Interviewer: How does a small protein grip a site that mixes exposed aromatic rings with acidic side chains? The target is the ferredoxin subunit of ethylbenzene dioxygenase from Gammaproteobacteria.

Target sequence: MTTRVLLCQRDELTPGSLKKVPNAEVGDICVYNLEGQYYATADLCTHATASLAEGDLEDGLITCPVHWGQFDVRTGEAVTFPCEKHLRTYQIIVTDKEVFADVAKEAEEALAADLA

Starting minibinder, 88 residues: SEFPTVEEFIELFKSEAKKLAKKKGVPESKVDDIIEEAKKEFYEAKKEIDKAFEKKGKGGSKAYRKAMRRANIKIGTKYYKKIKKALQ

Co-folded model of the target and the binder:
Amino acid sequence: MTTRVLLCQRDELTPGSLKKVPNAEVGDICVYNLEGQYYATADLCTHATASLAEGDLEDGLITCPVHWGQFDVRTGEAVTFPCEKHLRTYQIIVTDKEVFADVAKEAEEALAADLA
Amino acid sequence: SEFPTVEEFIELFKSEAKKLAKKKGVPESKVDDIIEEAKKEFYEAKKEIDKAFEKKGKGGSKAYRKAMRRANIKIGTKYYKKIKKALQ
């Protein structure tokens, strides 16, 4: 059973960049490159309907483009007003050429919702 | 992505504070004094940043806008915590 979502190629996402990765099963994922380290969160801001990939990444904080609240992309913590709910984070898996998110738990939750 | 003016950010702060009071079933007047304190600090920070960048020949630069963004977010977060405490 596949528990990984391909996020990007390693050479595709330069330091300081981010990318939205659509996913029908677990929802859209945002992947970030912080000085050569990859992180992944849910792409949907927890405060309002907004894509975090459309925001600004600075010093490990992603700023939502709609109401400018900030999250720590390493932990998903809602750091600044008006955000309060943490973002879902995903464990990163890096191979020689590819970057994945581990979505096993989230995929199980999505399947259960469909079967209900 | 464009950051709002200090005036737009103050209006966002007021709007979010009032929404929280309404959600808690508390009169908006309960948070008015905190909102006025926050407004004063937003404008004081703007004045200080304007002075600092005027001496160095910079209004509207990337560094100026970054300083304004950071100040507005910091102050908004500080006073939103006070709002939440007042509504407990």

Designer: It has to cover the rings while accommodating the charges. Initially, the binder's helix 1 lies against the target's His47, His67, Trp68 and Phe81, while helix 3 also reaches the target's Asp56 and Glu58. Every structure and change in binding here is computed, not measured.

Interviewer: What does changing phenylalanine 9 to tyrosine do, in helix 1?

Designer: It is predicted to improve binding and becomes the parent sequence. Either ring rests on the target's Trp68 and Phe81. The binder's Lys84 gains a salt bridge to the target's Glu84, though the hydroxyl's role is unclear.

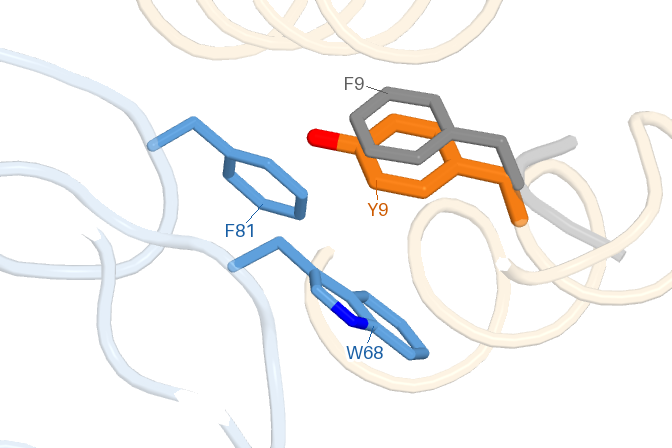
Phenylalanine 9 to tyrosine beside Trp68 and Phe81, with the old side chain gray, the new orange and target residues blue. Each close-up shows one of several predicted models, with close polar atoms joined by dashes; the discussion ignores those that don't recur across predictions.

Interviewer: And arginine 69 to methionine, in helix 3?

Designer: This is predicted to stabilize the complex, so it carries forward. Arginine pairs with the target's Asp56 and touches its Thr63. Methionine instead lies against the target's Trp68, and covering that ring may repay the lost salt bridge.

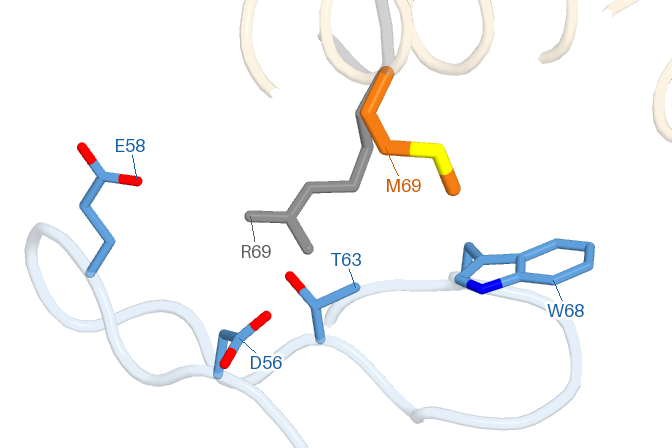
Arginine 69 to methionine, with the target's Asp56, Glu58, Thr63 and Trp68.

Interviewer: What about proline 4 to methionine with threonine 77 to leucine?

Designer: The pair is predicted to impair binding severely and is dropped. In the opening loop, Met4 adds the target's His67 to proline's contact with Trp68. In helix 3, Leu77 touches the target's Thr80 but lacks threonine's hydroxyl, which hydrogen-bonds to the target's Phe81 backbone. That loss is a plausible cause, though neither change is isolated.

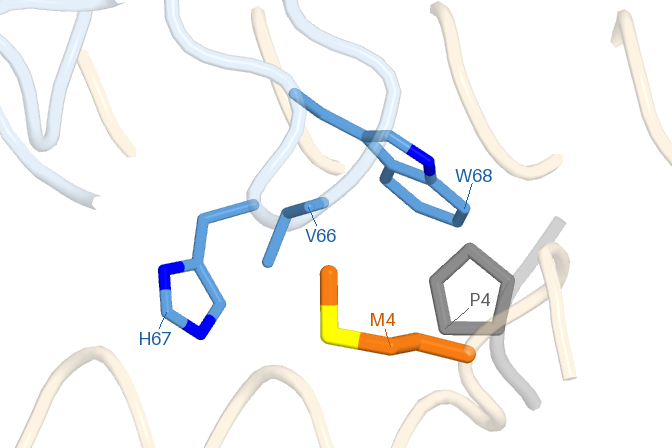
Proline 4 to methionine, with the target's Val66, His67 and Trp68.

Interviewer: Suppose we combine leucine 12 to valine, lysine 66 to arginine, tyrosine 80 to tryptophan and lysine 84 to histidine?

Designer: Predicted binding is about the same, so the parent sequence stays. The shorter Val12 no longer reaches the target's Phe81, Arg66 preserves a salt bridge to its Glu58, and Trp80 and His84 hydrogen-bond to its Glu84. Gains and losses may cancel.

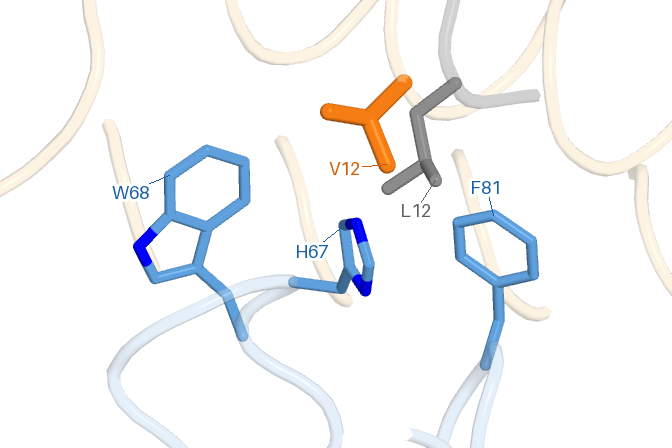
Leucine 12 to valine, with the target's His67, Trp68 and Phe81.

Interviewer: Threonine 77 to tyrosine with tyrosine 80 to alanine?

Designer: That variant is predicted to destabilize the complex greatly and is discarded. It has no reliable modelled arrangement. The changes remove both the hydroxyl that bonds to the target's Phe81 backbone and a ring covering Phe81, so either could be responsible.

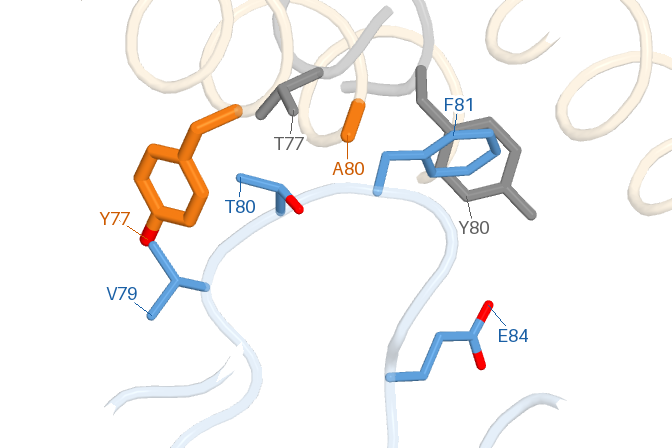
Threonine 77 to tyrosine and tyrosine 80 to alanine, with the target's Val79, Thr80, Phe81 and Glu84.

Interviewer: Back in helix 1, glutamate 16 to methionine?

Designer: It is predicted to impair binding sharply, and glutamate stays. Glu16 hydrogen-bonds to the target's His47 and rests against its Phe81 and Pro82. With methionine the binder's placement becomes uncertain, suggesting that similar length cannot replace the carboxylate.

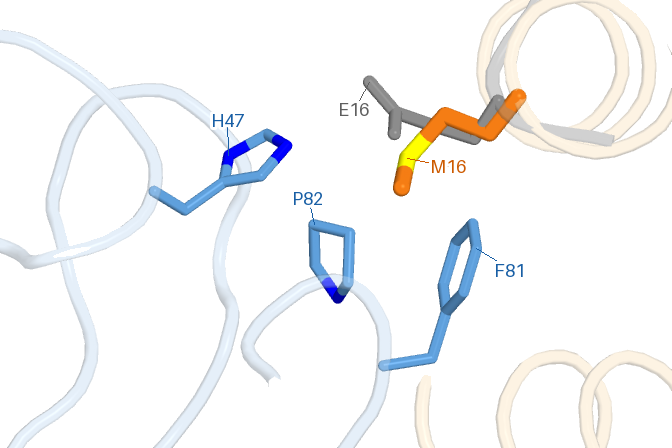
Glutamate 16 to methionine, with the target's His47, Phe81 and Pro82.

Interviewer: How about proline 4 to aspartate, with methionine 69 to arginine?

Designer: Together they are predicted to stabilize the complex, and both are kept. Asp4 leaves the target's Trp68, while the binder's Phe3 and Ile73 gain contact with it. Arg69 now touches that ring and also pairs with the target's Asp56. Arginine may suit this altered setting better, but the credit cannot be divided.

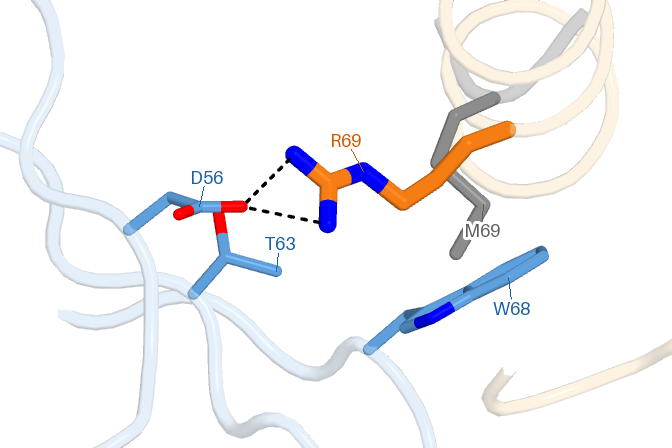
Methionine 69 to arginine, with the target's Asp56, Thr63 and Trp68.

Interviewer: And glutamate 16 to valine?

Designer: This is predicted to destabilize the complex severely, so it is rejected. No dependable arrangement emerges. Like methionine, valine cannot supply glutamate's hydrogen bond to the target's His47, which points to a need for that polar partner.

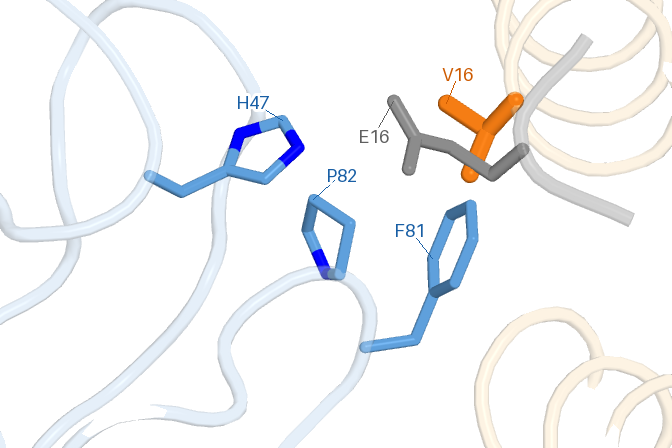
Glutamate 16 to valine, with the target's His47, Phe81 and Pro82.

Interviewer: What happens with arginine 69 to leucine?

Designer: Leucine is predicted to impair binding greatly, and arginine remains. Contact with the target's Trp68 survives, but the Asp56 salt bridge goes, and the binder's Ile73 loses the target's Gln70. Since methionine also lacks the charge, leucine's branching or the changed surroundings may matter too.

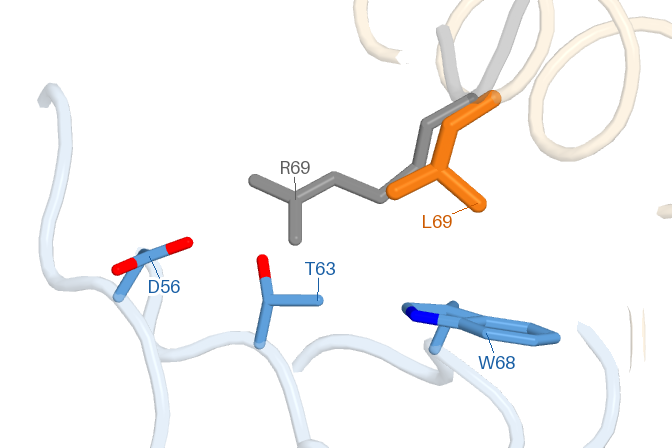
Arginine 69 to leucine, with the target's Asp56, Thr63 and Trp68.

Interviewer: Isoleucine 49 to valine, in helix 2?

Designer: Predicted binding is essentially unchanged, and isoleucine is retained. Neither side chain makes lasting contact with the target.

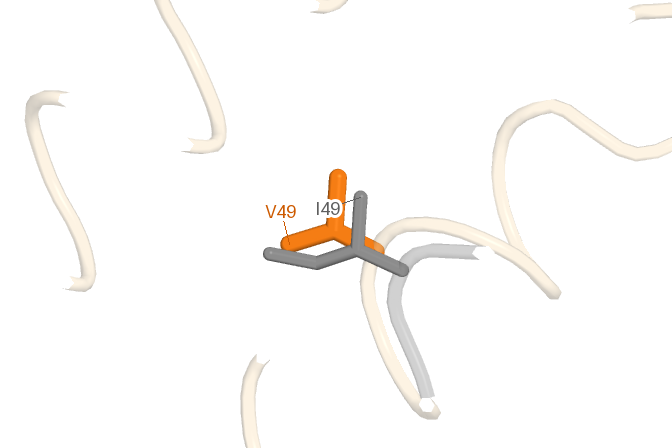
Isoleucine 49 to valine, with no target residue near enough to draw.

Interviewer: What of leucine 12 to phenylalanine with asparagine 72 to leucine?

Designer: The combination is predicted to improve binding and becomes the parent sequence. Phe12 keeps the target's His67 and Phe81 and extends to its His47 and Pro82, where the binder's Glu16 gives up some packing. In helix 3, Leu72 settles against the target's Trp68, which asparagine only grazes. Both plausibly bury more ring surface.

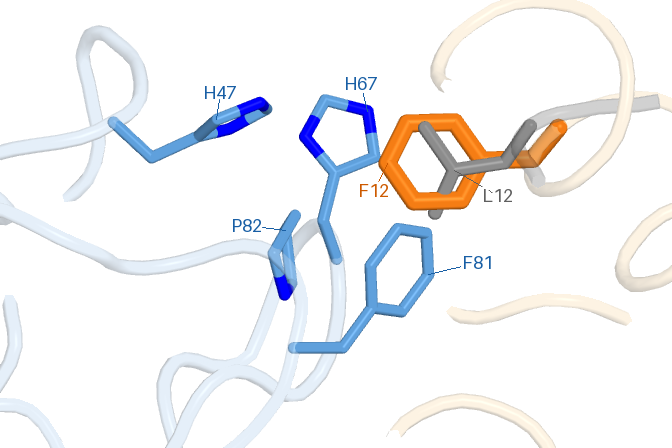
Leucine 12 to phenylalanine, with the target's His47, His67, Phe81 and Pro82.

Interviewer: Now take glutamate 8 to aspartate, glycine 76 to alanine, tyrosine 79 to histidine and tyrosine 80 to tryptophan.

Designer: The set is predicted to stabilize the complex, and all four carry forward. Ala76 puts a methyl against the target's Phe81, which glycine hardly reaches. Trp80 still covers Phe81 and adds a hydrogen bond to the target's Glu84. Positions 8 and 79 make no lasting contact, before or after. The binder's Ser1 and Glu2 also gain backbone hydrogen bonds to the target's Pro65 and Val66. No single change can claim the gain.

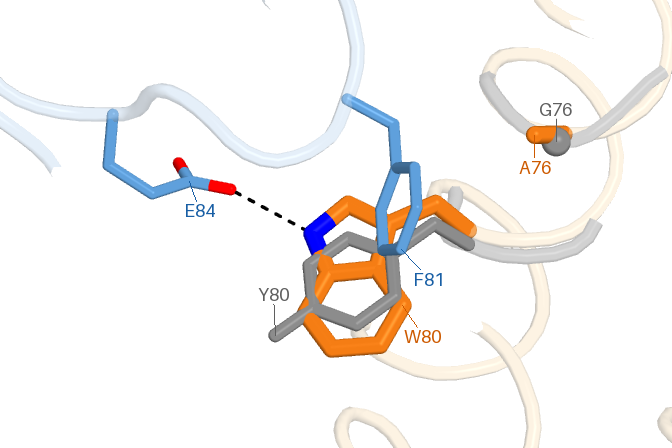
Tyrosine 80 to tryptophan and glycine 76 to alanine, with the target's Phe81 and Glu84.

Interviewer: Tyrosine 9 to leucine with phenylalanine 13 to glutamine?

Designer: They are predicted to impair binding heavily and are dropped. Leu9 scarcely reaches the target's Trp68, where tyrosine rests, and Gln13 puts a polar amide against its Phe81. Losing either helix 1 ring could explain this.

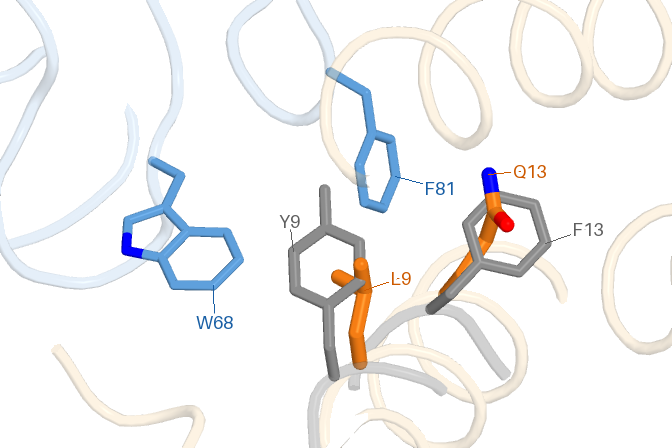
Tyrosine 9 to leucine and phenylalanine 13 to glutamine, with the target's Trp68 and Phe81.

Interviewer: And alanine 76 to phenylalanine?

Designer: Predicted stability hardly moves, so alanine stays. The ring makes no lasting target contact, whereas the methyl touches the target's Phe81. Extra bulk apparently buys nothing here.

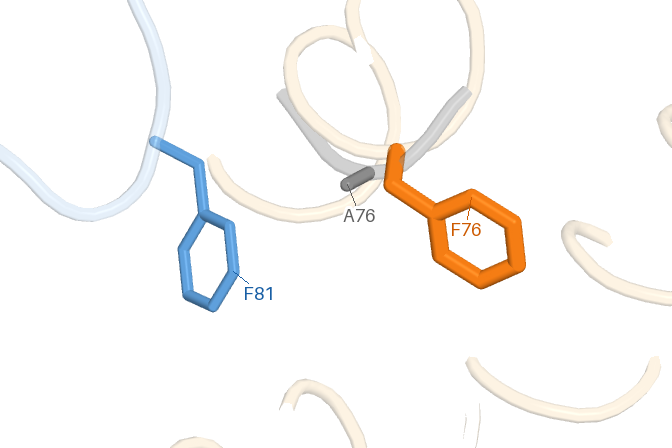
Alanine 76 to phenylalanine, with the target's Phe81.

Interviewer: What about isoleucine 73 to threonine, in helix 3?

Designer: It is predicted to destabilize the complex and is not kept. Isoleucine spans the target's Trp68, Gln70 and Thr80. The smaller, more polar threonine reaches only Trp68, probably leaving the space underfilled.

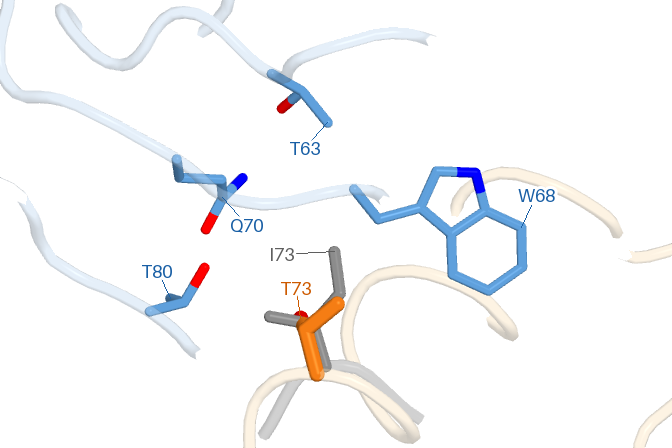
Isoleucine 73 to threonine, with the target's Thr63, Trp68, Gln70 and Thr80.

Interviewer: Phenylalanine 13 to methionine?

Designer: Binding is predicted to stay much the same, and the parent sequence stands. Both side chains lie against the target's Phe81, so a sizeable nonpolar group seems sufficient.

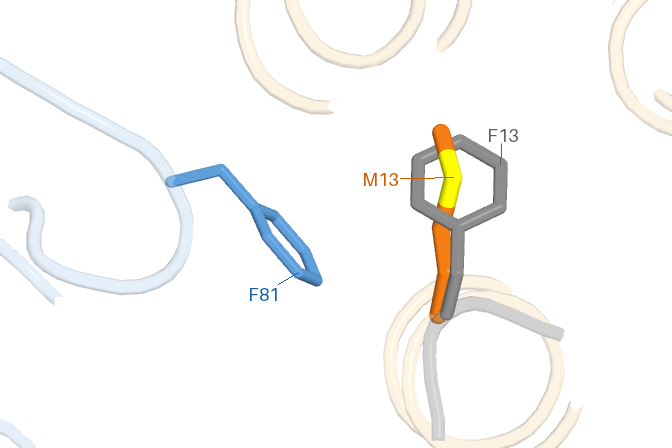
Phenylalanine 13 to methionine, with the target's Phe81.

Interviewer: And tryptophan 80 to tyrosine?

Designer: The predicted effect is neutral, so tryptophan remains. Tyrosine still covers the target's Phe81 but loses the hydrogen bond to its Glu84, suggesting that this bond adds little.

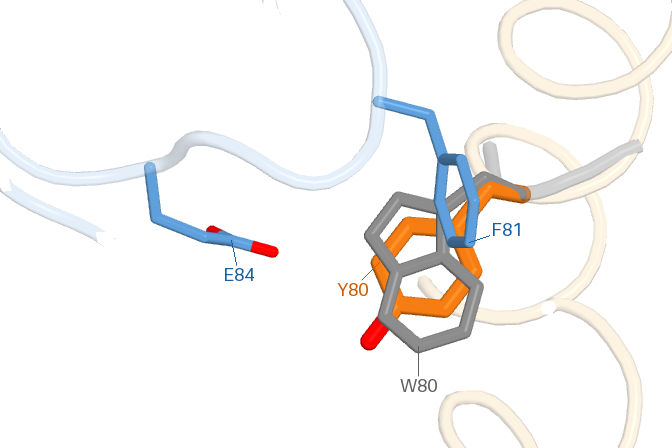
Tryptophan 80 to tyrosine, with the target's Phe81 and Glu84.

Interviewer: Which design comes out best overall?

Designer: The variant that introduces Asp8, Ala76, His79 and Trp80, while inheriting Asp4, Tyr9, Phe12 and Leu72. It is predicted to improve binding greatly over the start, with a confidently modelled interface.

Its sequence: SEFDTVEDYIEFFKSEAKKLAKKKGVPESKVDDIIEEAKKEFYEAKKEIDKAFEKKGKGGSKAYRKAMRRALIKIATKHWKKIKKALQ

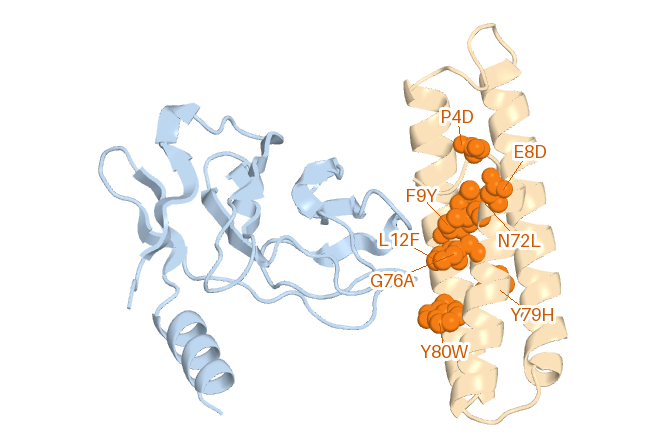
The final complex, with the target pale blue, the binder pale orange and side chains that differ from the start as orange spheres.

Interviewer: So what does this target want from a binder?

Designer: The predictions favor nonpolar cover over the target's Trp68 and Phe81. On the binder, that means rings at 9, 12 and 80, phenylalanine or methionine at 13, and isoleucine at 73, with alanine enough at 76. Support for the rings comes partly from combined changes.

They also favor specific polar partners: Glu16 for the target's His47, Arg69 for its Asp56 in the final setting, and probably Thr77 for its Phe81 backbone. Avoid nonpolar replacements at 16, leucine at 69 and threonine at 73, and be wary of losing the hydroxyl at 77 or the rings at 9 and 13 together.